# Mutating a minibinder against an Asp23/Gls24 family protein

The target was an Asp23/Gls24 family envelope stress response protein from Corynebacterium.

Target sequence: MAYTPVSREVAEGVRDAAINVDGVAALHGGRVGEIATYLPGTRIEGVKAISREGRNGFEVHFTFDVASGRRVQDVAQDVRSAVLDASEAEFVDVVAGDAQ

Starting binder: SEKIVVINVDKDLDDVIEEVVDAAEKYKAKTVILKGKNYKKYKLTGDKDKKPEFVEMPIAKRMEKAVVKLAKKKGLKVIKQ

Predicted starting complex, target first:
Amino acid sequence: MAYTPVSREVAEGVRDAAINVDGVAALHGGRVGEIATYLPGTRIEGVKAISREGRNGFEVHFTFDVASGRRVQDVAQDVRSAVLDASEAEFVDVVAGDAQ
Amino acid sequence: SEKIVVINVDKDLDDVIEEVVDAAEKYKAKTVILKGKNYKKYKLTGDKDKKPEFVEMPIAKRMEKAVVKLAKKKGLKVIKQ
């Protein structure tokens, strides 16, 4: 009920694509860990498969690295692009949910 | 004498960060006053074939800590109002 099924390979690919963007300090699981993909035996924080208007996509949350010297808007756009390139998603929503 | 820069934080986080950096580097200030409490977080949303849009959201307290940390790293005395 609380999550949309996605393959391990897709979820891990999305996670890896997002976390490797310069300016991402970590993926962020939300205020209480509600942003996650559930897999047998584990969960991937910060990646959530979502659907809207019949389209499938991801919501990805990350902690912005202020020391990177990048603009948070540019980092968010790079995360979106990286996840789009790593998946079949029809949209990607990106949230800079925290900073460090 | 000693320069003080006042920065309103109730705006785009990128602008707040830029103003903190400018206070230290461009204006050579010794003190920055961070006025306000509403540090924004952002959601970038939109379909893959469209220009995405930023949507403002309520900010988490750790963004305040990150901005204060940046200001101190730049050698600024920080006053919160």

Every structure and outcome here was computed, not measured in an experiment.

## Asp14 to Glu

Asp14, in the binder's first helix, formed a salt bridge with target Arg71 and hydrogen bonds to the backbone of Val72 and Gln73. Introducing Glu brought a decline in predicted binding. The salt bridge survived but both hydrogen bonds disappeared, probably because the extra carbon carried the carboxylate out of position.

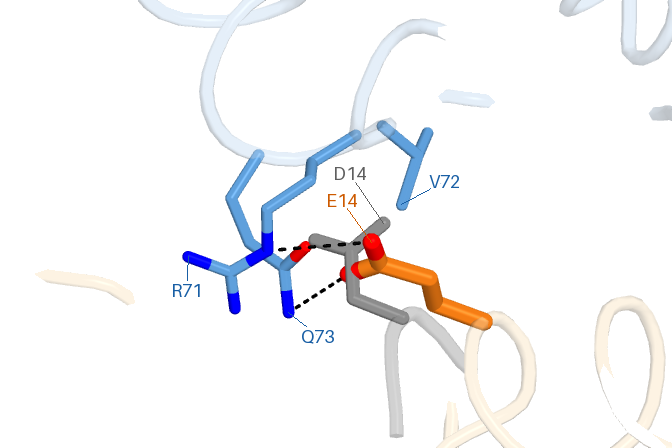
Asp14 to Glu, with the old side chain gray, the new one orange, and target Arg71, Val72 and Gln73 blue. Throughout, dashed lines are the polar contacts of just the one model drawn; the text goes by what most predictions agree on, which may be fewer bonds.

## Gly46 to Leu

The backbone of binder loop residue Gly46 hydrogen-bonded to target Arg80. Leu here was expected to lower affinity. That bond remained, but the binder shifted and its Leu44 lost contact with Arg80. The loop may need glycine's small size or flexibility.

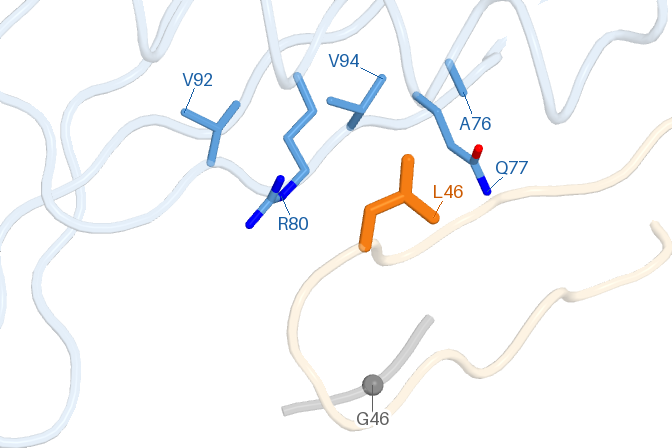
Gly46 to Leu near target Gln77, Arg80 and Val94, with the old binder overlaid on the new pose.

## Asp14 to Glu and Pro52 to Met

Binder Asp14 held target residues Arg71 to Gln73, while Pro52, in a binder loop, rested against Arg80. The predicted change in binding was a large decrease. The mutant could not be placed reliably, so no contacts explained it. Glu14 alone had cost less, suggesting that Met52 added to the damage.

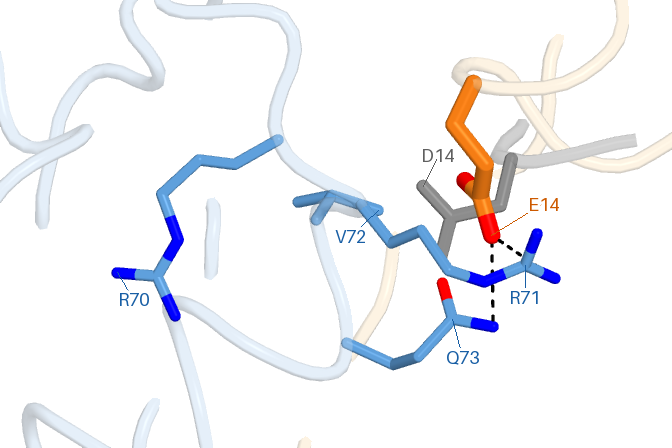
Asp14 to Glu beside target Arg70, Arg71, Val72 and Gln73.

## Phe54 to Tyr

Phe54, on the binder's fourth strand, lay against target Gln73. The Tyr mutant looked like a wash in the predictions. Its ring met the same residue, and the hydroxyl apparently added little. The starting design remained the baseline.

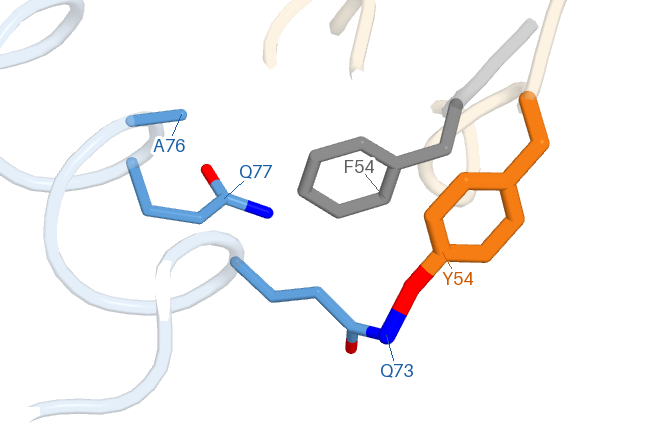
Phe54 to Tyr beside target Gln73, Ala76 and Gln77.

## Phe54 to Trp

The same binder Phe54, touching only target Gln73, next became Trp. The result was a large improvement in predicted binding, and this mutant became the baseline. Trp reached target Ala76 as well as Gln73, so its double ring probably covered helix surface that Phe and Tyr could not.

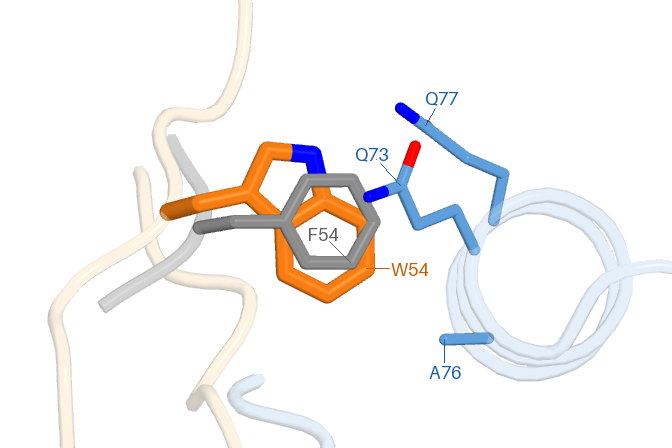
Phe54 to Trp beside target Gln73, Ala76 and Gln77.

## Asp12 to Ser and Asp14 to Ile

Binder loop residue Asp12 hydrogen-bonded to target Gln73, next to Asp14's hold on Arg71 to Gln73. Together, these mutations were expected to lower affinity sharply. Ser12 made no lasting contact, and Ile14 touched only target Val72. A hydrocarbon side chain cannot replace Asp14's hydrogen bonds, a likely cost, though neither mutation was tried alone.

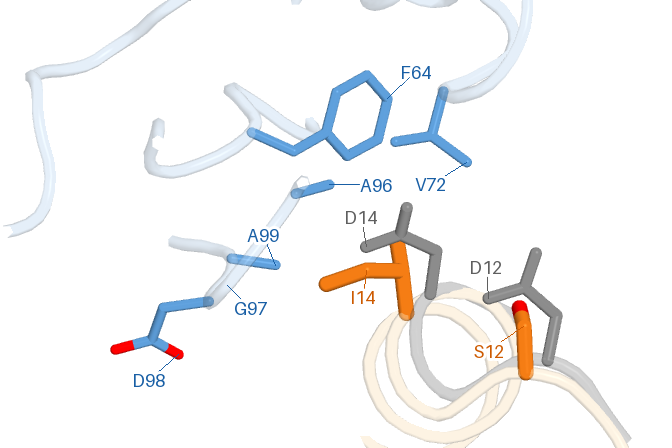
Asp12 to Ser and Asp14 to Ile near target Phe64, Val72 and Asp98, with the old binder overlaid on the new pose.

## Lys41 to Val and Ile59 to Tyr

Lys41, on the binder's third strand, grazed target Val95, Ala96 and Gly97, while binder loop residue Ile59 had no regular partner. Predicted binding increased, and both mutations joined the baseline. Val41 brushed target Val95 and Ala96, and Tyr59 just reached His61. Such faint contacts did not explain the gain or show which mutation supplied it.

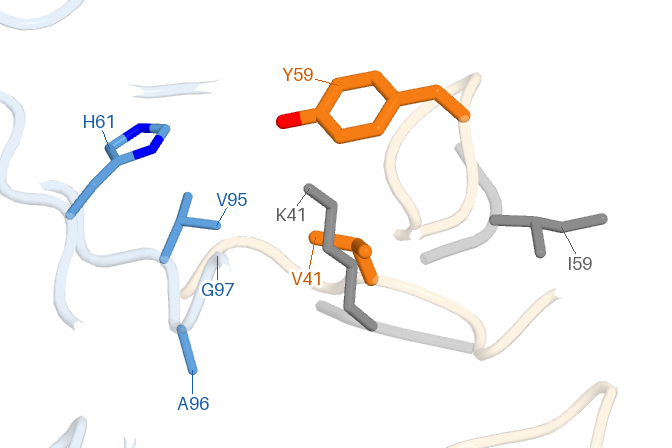
Lys41 to Val and Ile59 to Tyr near target His61, Val95, Ala96 and Gly97.

## Leu13 to Val

Leu13, in the binder's first helix, leaned on target Val72. The Val mutant looked like a step backward for predicted binding. Val13 made no consistent contact, probably being too short to reach that hydrophobic partner.

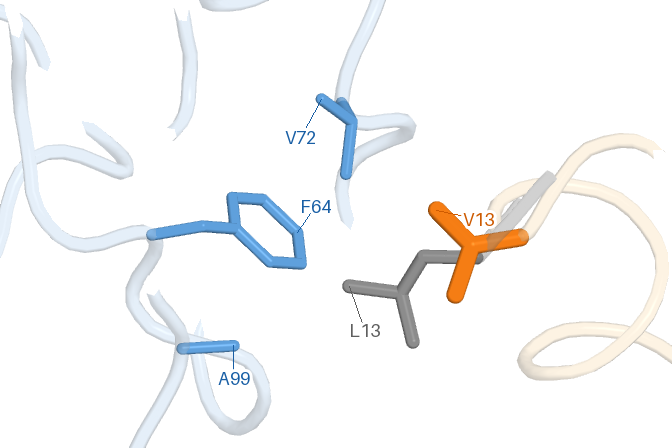
Leu13 to Val near target Phe64, Val72 and Ala99.

## Leu70 to Asp

Leu70, in the binder's second helix, touched target Val66. Introducing Asp gave no real shift in predicted binding, and the baseline kept Leu. Asp still met Val66, suggesting that this contact depended little on a hydrophobic side chain.

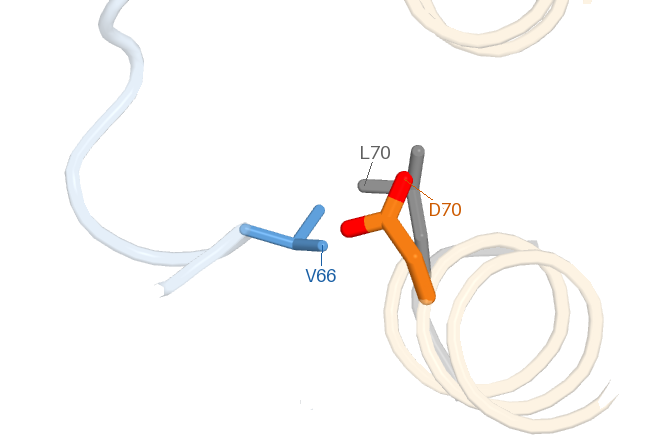
Leu70 to Asp beside target Val66.

## Lys43 to Asn and Lys50 to Glu

Lys43, on the binder's third strand, formed a salt bridge with target Glu59 and lay across Asp93 and Val95. Binder loop residue Lys50 skimmed target Arg80. The double mutation was expected to weaken affinity greatly. Asn43 kept only Val95, Glu50 still skimmed Arg80, and binder Gly46 lost its hydrogen bond. Removing a positive charge beside two target acids plausibly hurt, but Glu50 may have contributed.

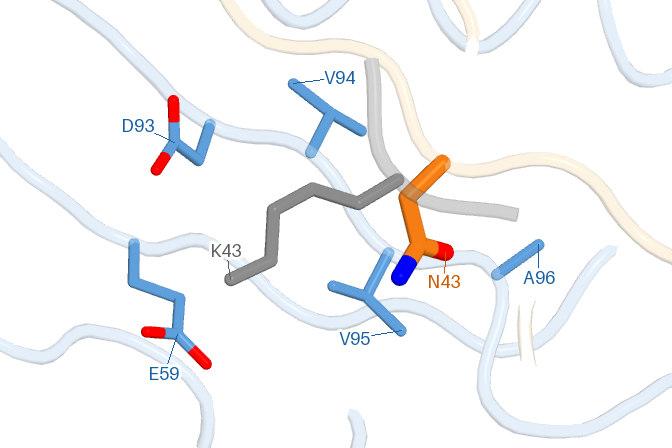
Lys43 to Asn near target Glu59, Asp93 and Val95.

## Ile17 to Leu

Ile17, in the binder's first helix, contacted target Val66. With Leu, the computed change in binding was negligible, and Ile stayed. Leu met target Phe64 instead, apparently trading one hydrophobic contact for a comparable one.

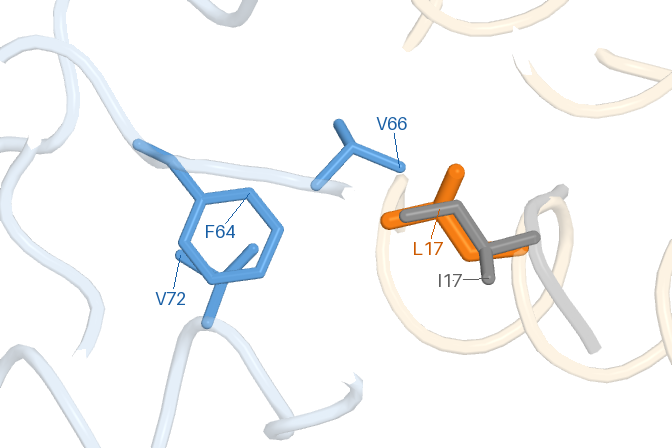
Ile17 to Leu near target Phe64, Val66 and Val72.

## Glu18 to His

In the baseline, Glu18 on the same binder helix only brushed target Arg71. The His mutant looked like a big step backward in the predictions. His lay against Arg71 and hydrogen-bonded to the target's Arg70 backbone, but binder Leu13 lost target Val72, and binder Ala66 lost Ala99 and Gln100. The local gains may have come at the expense of packing elsewhere.

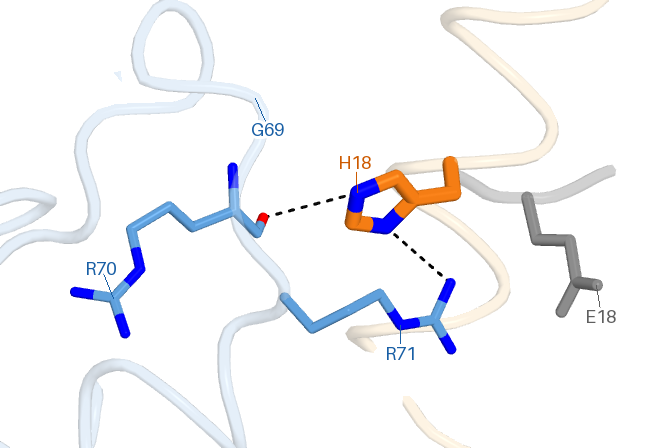
Glu18 to His beside target Gly69, Arg70 and Arg71.

## Lys61 to Ile

Binder loop residue Lys61 rested on target Gly97. Putting Ile there left predicted binding about level, so Lys was retained. Ile touched Gly97 too, suggesting that either side chain's carbons could supply this contact.

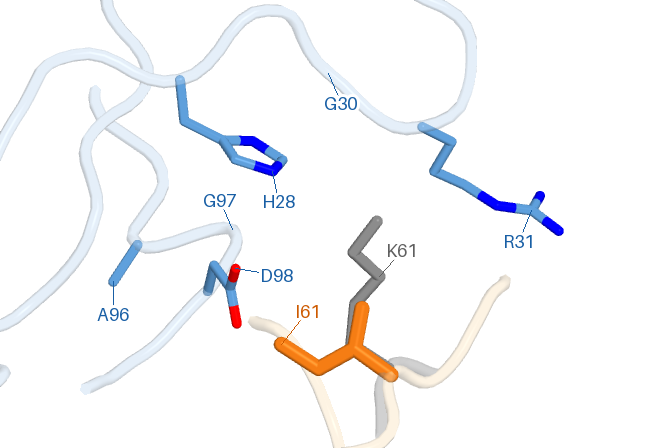
Lys61 to Ile near target Arg31, Gly97 and Asp98.

## Arg62 to Asn

Arg62, in the same binder loop, had only a glancing contact with target Asp98 in the baseline. Asn was expected to raise affinity and was carried forward. It had no steady partner itself, but binder Lys61 gained a salt bridge with Asp98, and binder Met63 reached target Ala99. Removing Arg may have let these neighbors settle better. The gain came even though binder Asp14 lost its salt bridge.

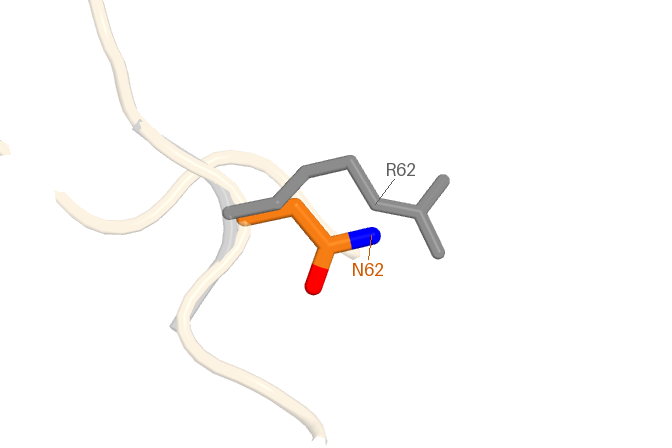
Arg62 to Asn, with no target residue close enough to draw.

## Asn62 to Asp

The binder's new Asn62 made no sustained contact with the target. With Asp, predicted binding was essentially unchanged, and Asn stayed. Asp found no partner either, which fit the idea that losing Arg mattered more than gaining Asn.

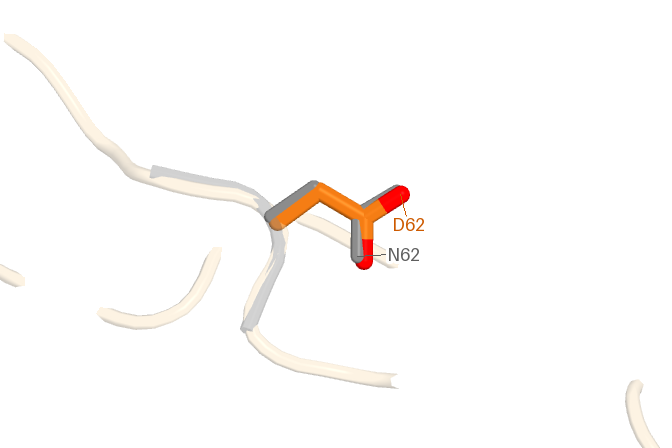
Asn62 to Asp, with no target residue near enough to show.

## Asp14 to Thr and Asp47 to Trp

Binder Asp14 still hydrogen-bonded to the target backbone at Val72 and Gln73. Binder loop residue Asp47 formed a salt bridge with target Arg55 and, through its backbone, a hydrogen bond to Arg80. This mutant looked like a major setback for predicted binding. Thr14 lost steady contact, and Trp47 merely grazed Arg80. Losing two polar attachments probably caused the drop, though their shares could not be separated.

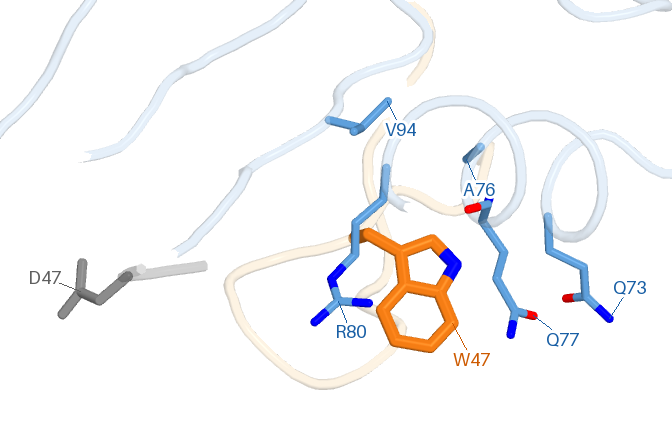
Asp47 to Trp near target Gln77, Arg80 and Val94, with the old binder overlaid on the new pose.

## What this target wants from a binder

The best design carried Lys41 to Val, Phe54 to Trp, Ile59 to Tyr and Arg62 to Asn, and was predicted to bind far better than the start.

Best design: SEKIVVINVDKDLDDVIEEVVDAAEKYKAKTVILKGKNYKVYKLTGDKDKKPEWVEMPYAKNMEKAVVKLAKKKGLKVIKQ

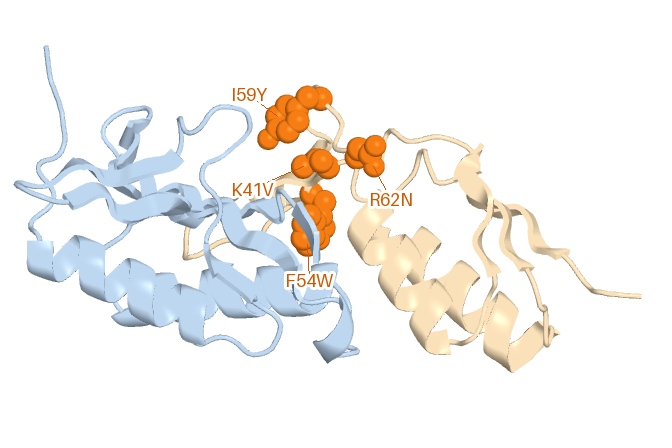
The final complex, with the target pale blue, the binder pale orange and the mutated side chains as orange spheres.

In the modelled complex, binder residues 43 to 48 ran along the target, with Leu44 and Lys48 bonding backbone to backbone with target Val94 and Glu90. Here the predictions favor Gly at binder position 46. They also favor keeping positive Lys43 near target Glu59 and negative Asp47 near target Arg55, although that evidence came from double mutants.

Against the target helix, the predictions favor three binder side chains: a short carboxylate at 14 for the backbone of Val72 and Gln73, a hydrophobic residue with Leu's reach at 13 for Val72, and Trp's broad ring at 54 across Gln73 and Ala76. Elsewhere on the binder, they prefer Val41 and Tyr59 as a pair, and Asn or Asp over Arg at 62. Positions 17, 61 and 70 each tolerated the one substitution tried.

The predictions argue against lengthening or replacing the binder's Asp14, shortening Leu13, adding bulk at Gly46, or swapping Glu18 for His, despite the new contacts His made.